Engineer: The target is a chemotaxis protein from Burkholderiaceae: MDTELQAELDACLGAAEKVLDGLPEPLSDGAKVDPAVRARIQWIQRQLSNMTAKLKAMQEDMEAGVSLNEMGFADPQEMLDLLNDMSIQIAQLKAMSLALGRSLGHGL

The starting nanobody, numbered sequentially like the target, is: EVQLLESGGGEVQPGGSLRLSCAASGFSISRNDMSWYRQAPGKQREWVSTITFSGNILYAESVKGRFTISRDNAKNTLYLQMSSLRAEDTAVYYCAKHFFNSEDNYDDLYTYWGQGTLVTVKP

Here is the predicted structure of the unmutated complex.
Amino acid sequence: MDTELQAELDACLGAAEKVLDGLPEPLSDGAKVDPAVRARIQWIQRQLSNMTAKLKAMQEDMEAGVSLNEMGFADPQEMLDLLNDMSIQIAQLKAMSLALGRSLGHGL
Amino acid sequence: EVQLLESGGGEVQPGGSLRLSCAASGFSISRNDMSWYRQAPGKQREWVSTITFSGNILYAESVKGRFTISRDNAKNTLYLQMSSLRAEDTAVYYCAKHFFNSEDNYDDLYTYWGQGTLVTVKP
């Protein structure tokens, strides 16, 4: 149970960090960037930054022996379900970032 | 188990003040995003304010400058200080606990709600 939770948490965090690190650069000097595309990339960055901050805090809590209840989970299954749902959201954010990256490339 | 118990609602004249409290149990408010929402009769539930687990504070535009969210981690209690109250602030106010809540859209799959406390601002 704790090993499964730790593995899912580590995988979720790693996925979020990878997408965040791979986000397109929307603010290059001299490049014309559609304001809507810039806003969308910034929104994705904020979601992933918030997710990674939360996932890191959870990782620290588990390493410190903080109970799941104190962390805010009713039981281990609720934590697993949430991590799975976050992983789906991260995959969706990744797909959006790849599409935005191709859109930025159209003007080159 | 997660429990949220709001209190401090009541009737008040326009321009008055109230302080709402949300006593949390079964989890630590310092480890979660905590929010206030409100629902006026016949309307959809509306986000009011959030304090994130890291201490960042956000307000809906309609309440900026009039409402102050805060928390007391030692008492495990969330607060909403409301001032300059208006008739449109009349609603049932709900405390909410989120695992994750983005500042642009407070849509969280695992949100826990209190039962609410009624605030009535007399016309």

Analyst: All structures and effects on binding here are computed predictions, not measurements.

Engineer: True or false: with R31I, the nanobody binds less well than the starting design.

Analyst: True, predicted binding is far weaker. In CDR1, R31 forms salt bridges with the target's D61 and E70 and rests against V66 and M71. Isoleucine cannot pair with those acids, which may explain why the variant has no reliable placement on the target.

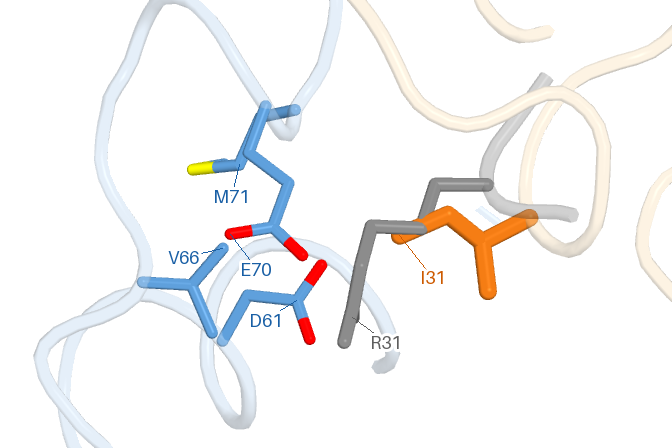
R31I laid onto the earlier pose, with the old side chain gray, the new one orange, and target D61, V66, E70 and M71 blue. These views use one predicted model apiece and draw its polar contacts as dashes; the discussion ignores those that don't recur across predictions.

Engineer: Does N32S give better affinity than the starting design has?

Analyst: No, far poorer predicted affinity. The binder's N32 hydrogen-bonds to the backbone of target M71. Serine may be too short to reach it, though the variant's position is too uncertain to tell.

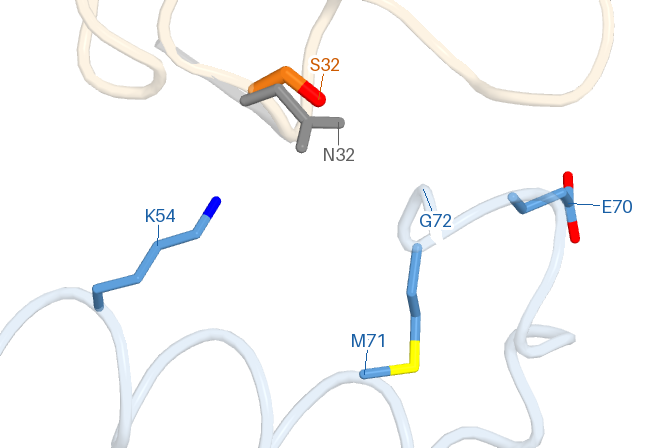
N32S beside target K54, E70, M71 and G72.

Engineer: Is F27I with L109F predicted to be an improvement?

Analyst: No, a large step backward. F27 in CDR1 only grazes target N69, E70 and G72, as L109 in CDR3 does D85. The variant has no dependable pose, and such light contacts don't explain the loss.

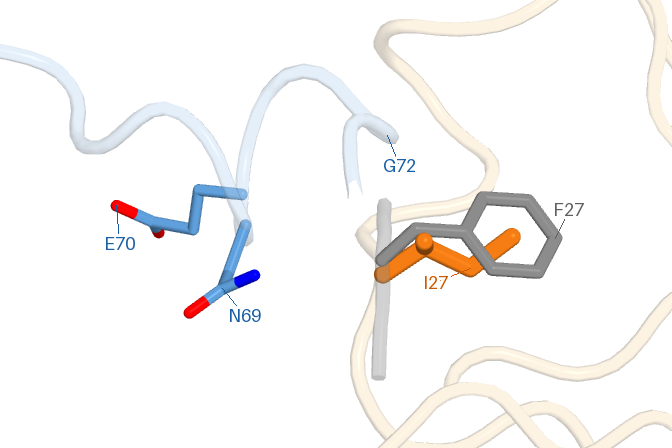
F27I beside target N69, E70 and G72.

Engineer: Can the variant with F100L and Y110R out-bind the starting design?

Analyst: Yes, it is predicted to, and it becomes the working design. In CDR3, L100 settles against target M51, which phenylalanine only brushed. R110 trades tyrosine's packing against target L82 and hydrogen bond to D85 for salt bridges with D81 and D85. Either mutation could supply the gain.

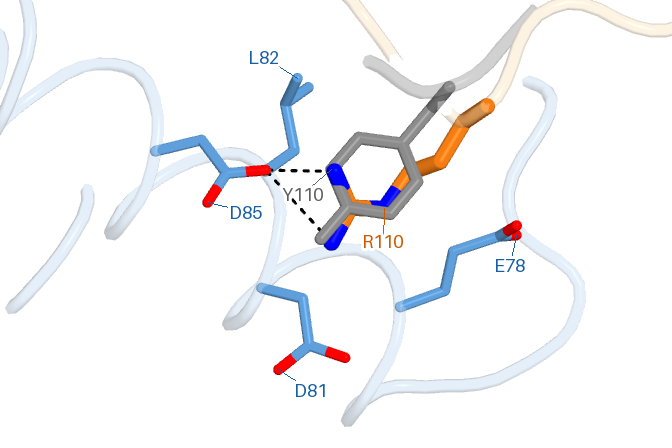
Y110R beside target E78, D81, L82 and D85.

Engineer: Does N105P with R110Y leave binding unchanged?

Analyst: No, predicted binding drops sharply, with no trustworthy pose. Tyrosine gives up the salt bridges to target D81 and D85. The binder's N105 has no stable contact, but proline could distort CDR3 by restricting its backbone. This design cannot separate those effects.

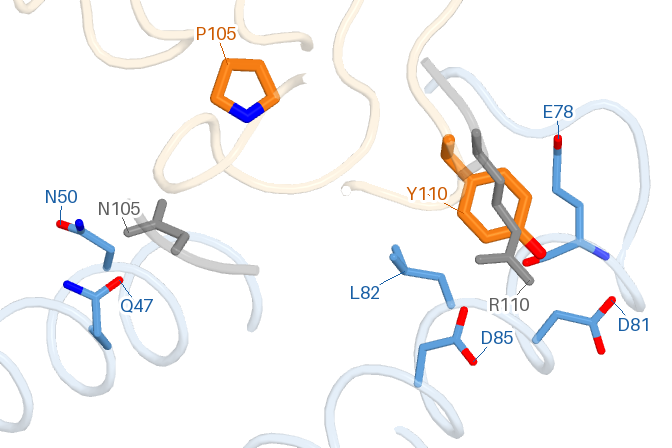
R110Y and N105P laid onto the earlier pose, with target Q47, N50, E78, D81, L82 and D85.

Engineer: True or false: with D107L and R110M, the nanobody binds less well than the working design.

Analyst: False, it is expected to bind about as well. L107 gains packing against target M51 and Q89, while M110 loses the salt bridges and lies against E78 and L82. Added nonpolar contact may offset the lost charge pairing. Neither mutation is kept.

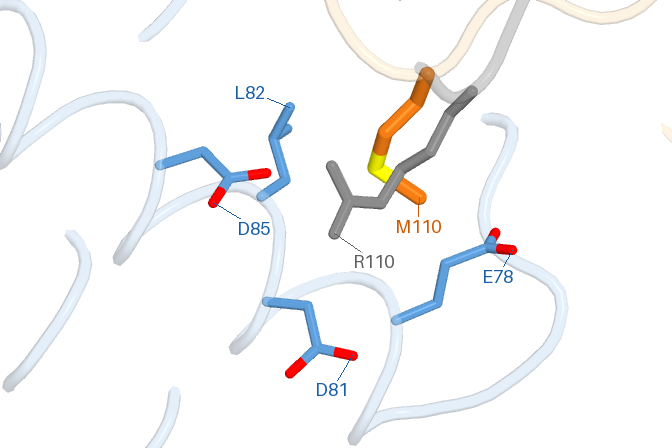
R110M beside target E78, D81, L82 and D85.

Engineer: Does L109K give better affinity than the working design has?

Analyst: Yes, better computed affinity, and it is kept. Leucine makes no lasting contact here, whereas lysine forms a salt bridge with target D85. The binder's R110 also gains a hydrogen bond to the backbone of target D81. A positive charge seems to suit this acidic helix.

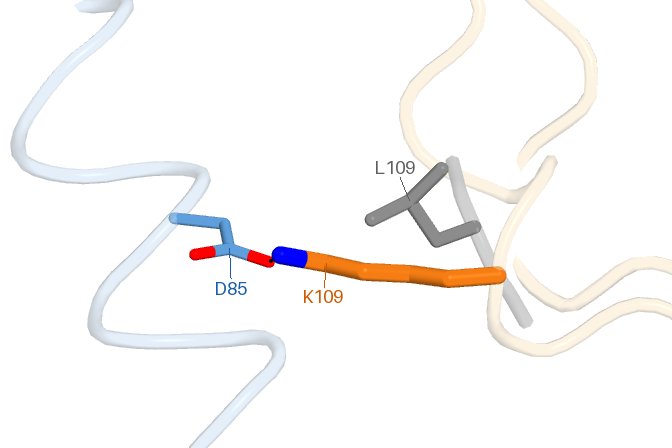
L109K beside target D85.

Engineer: Is G26Q with F53W predicted to improve on the working design?

Analyst: No, it is roughly equal, so neither is carried forward. In CDR2, tryptophan covers the same target residues as phenylalanine, A53, K54 and A57, while Q26 in CDR1 merely skims N69 and E70. The extra bulk appears to add little.

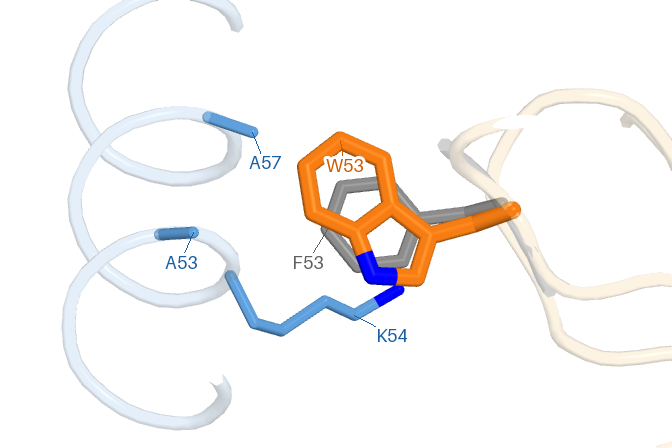
F53W beside target A53, K54 and A57.

Engineer: Can the F27R variant out-bind the working design?

Analyst: No, it is predicted to fall far short. Where phenylalanine made only glancing contact, arginine meets target G72 and A74 and forms a salt bridge with E78. But target E70 loses its backbone hydrogen bond with binder S28 and its packing with R31, and S28 bonds to target N69 instead. The new salt bridge may come at the cost of displacing CDR1.

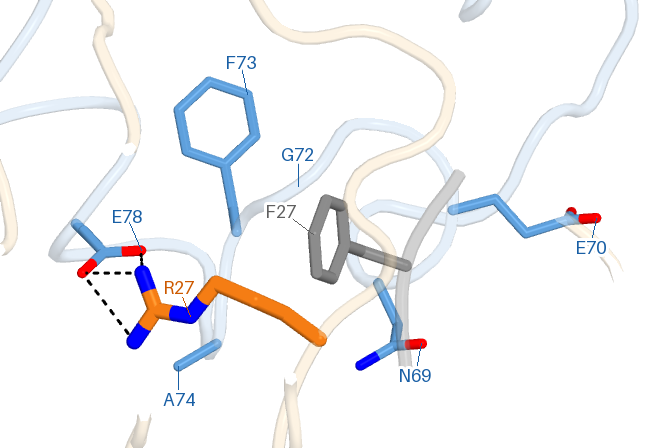
F27R beside target N69, E70, G72, F73, A74 and E78.

Engineer: Does S54N with R110Y leave binding unchanged?

Analyst: No, modelled binding goes up, and both join the working design. Y110 loses arginine's salt bridge but lies along target E78, D81, L82 and D85, hydrogen-bonding to D85 and the backbones of D81 and L82. Binder position 54 has no consistent contact before or after, though an indirect contribution is possible.

R110Y fared badly alongside N105P, so perhaps proline was the problem there, or tyrosine fits better now that K109 supplies a charge.

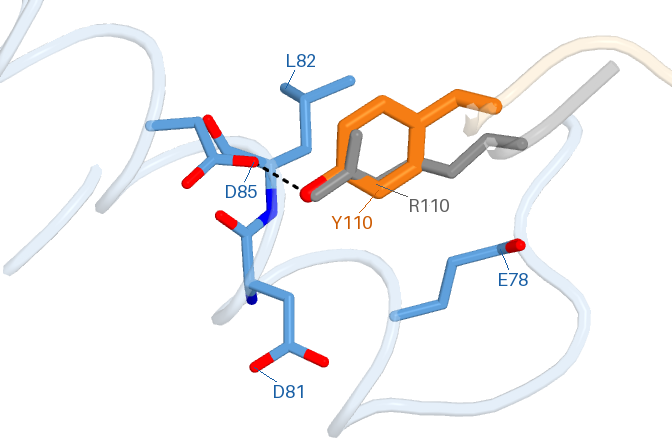
R110Y beside target E78, D81, L82 and D85.

Engineer: True or false: with N101F, the nanobody no longer binds as well as the working design.

Analyst: False, it is predicted to bind better, and the mutation stays. Neither side chain holds a contact with the target, but neighbouring L100 shifts from target M86 to N50, M51 and K54. The benefit may therefore come from reshaping CDR3.

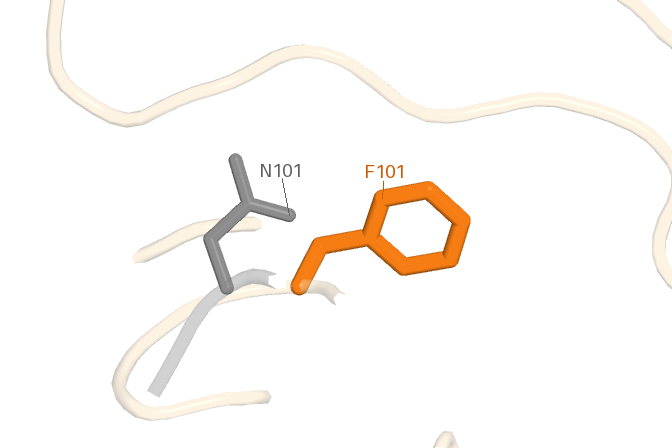
N101F, with no target residue close enough to be drawn.

Engineer: Do R31L and F99L together give better affinity than the working design has?

Analyst: No, poorer predicted affinity. L31 retains the backbone hydrogen bond to target K54 but loses the salt bridge with D61. In CDR3, L99 still touches target F73 but no longer M58 or L82, and L100 leaves N50 and M51. Either mutation could be responsible.

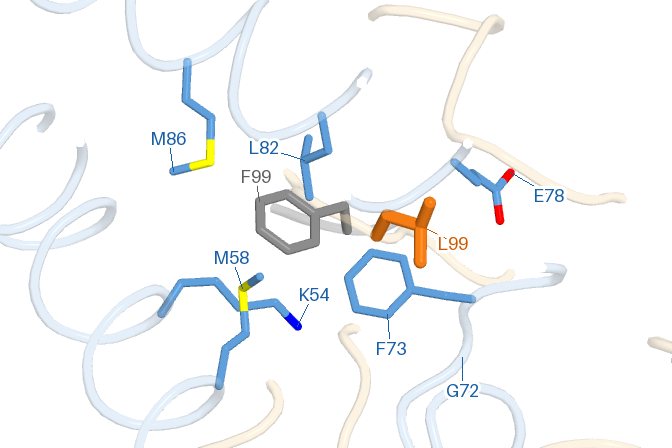
F99L beside target K54, M58, G72, F73, E78, L82 and M86.

Engineer: Is F99N alone predicted to be an improvement?

Analyst: No, a step backward. The binder's F99 nestles among target K54, M58, F73 and L82, whereas asparagine reaches only F73, and L100 shifts away from its partners again. A small polar side chain probably fills this largely hydrophobic patch poorly.

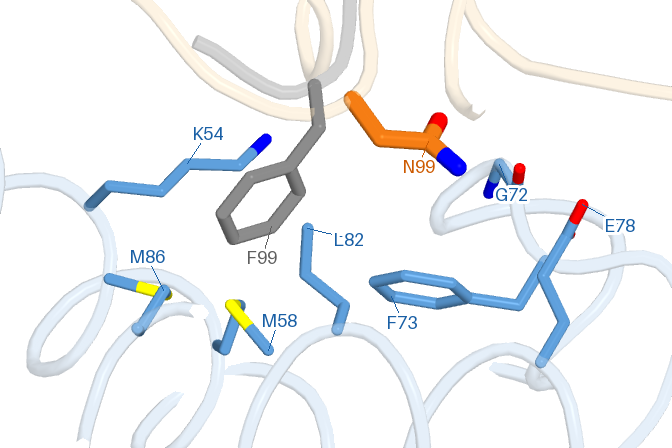
F99N beside target K54, M58, G72, F73, E78, L82 and M86.

Engineer: Can the variant with K97S and Y110W out-bind the working design?

Analyst: No, its computed binding falls far short. K97 in CDR3 hydrogen-bonds to the backbone of target G72. Serine loses that contact, and the bond from binder N32 to target M71 goes too. W110 keeps tyrosine's packing and its bond to target D85, but not those to the D81 and L82 backbones. Losses at either site could matter.

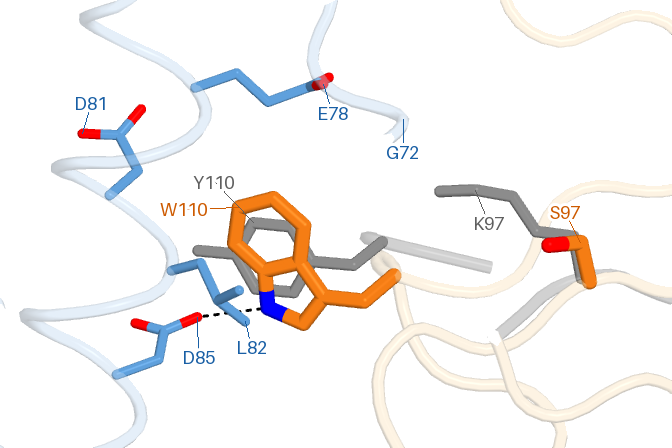
Y110W and K97S beside target G72, E78, D81, L82 and D85.

Engineer: Does G26Y with F99G leave binding unchanged?

Analyst: No, predicted binding goes down. Binder position 26 just brushes target N69 either way, while G99 keeps only a faint touch on target L82. Losing the ring is the likelier cause, given F99N, although this pair doesn't isolate it.

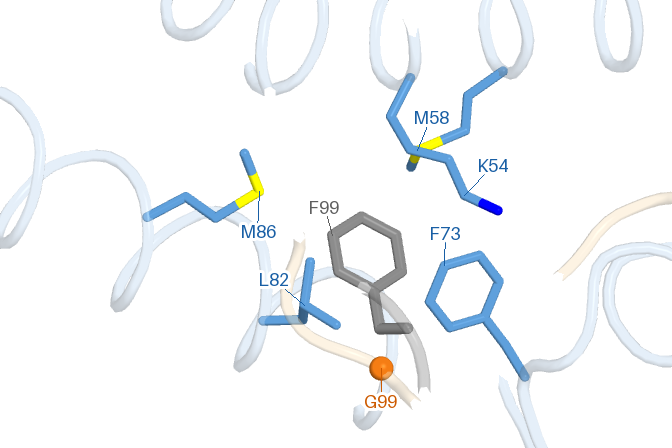
F99G beside target K54, M58, F73, L82 and M86.

Engineer: True or false: with L100Y, the nanobody binds less well than the working design.

Analyst: True, it is expected to bind less well. Tyrosine keeps leucine's contacts with target N50 and M51 but loses K54. A compact aliphatic side chain may fit this helix better than a ring.

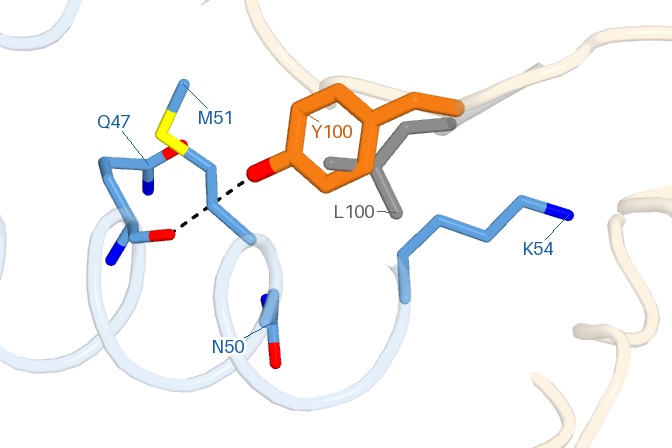
L100Y beside target Q47, N50, M51 and K54.

Engineer: Which design ranks highest overall?

Analyst: The one carrying S54N, F100L, N101F and L109K, with the original tyrosine at 110. Its interface is confidently modelled, and its predicted binding is far better than the starting design's: EVQLLESGGGEVQPGGSLRLSCAASGFSISRNDMSWYRQAPGKQREWVSTITFNGNILYAESVKGRFTISRDNAKNTLYLQMSSLRAEDTAVYYCAKHFLFSEDNYDDKYTYWGQGTLVTVKP

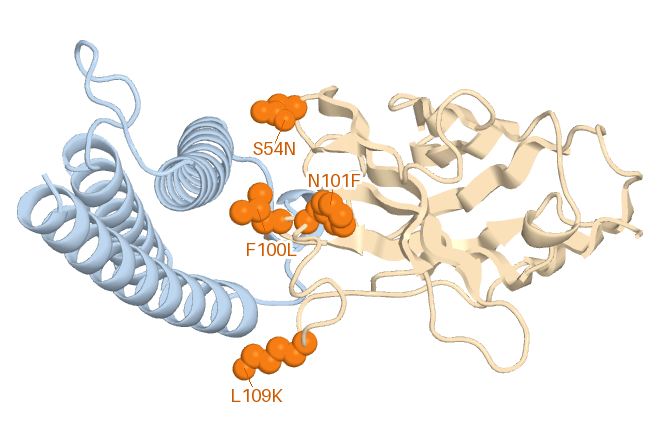
The whole final complex, with the target pale blue, the binder pale orange, and side chains that differ from the start as orange spheres.

Engineer: What does this target want from a binder?

Analyst: The predictions favor polar anchors around the target's E70 to G72 backbone, supplied by the binder's S28 backbone, N32 and K97, with arginine at 31 pairing with target D61.

For packing, they favor phenylalanine at binder position 99 against target M58, F73 and L82, and leucine at 100 against N50, M51 and K54, apparently helped indirectly by binder F101. Either phenylalanine or tryptophan at binder position 53 seems to serve beside target A53 and A57. Along the target's acidic helix, they favor lysine at 109 for charge pairing and tyrosine at 110 for packing and hydrogen bonds, with binder Y112 bonding to target E78.

In the binder, they argue against isoleucine at 31, serine at 32, smaller side chains at 99, tyrosine at 100, and arginine at 27 despite its added salt bridge. F27I, L109F, N105P, K97S and Y110W are also suspect, though each appears only alongside another mutation.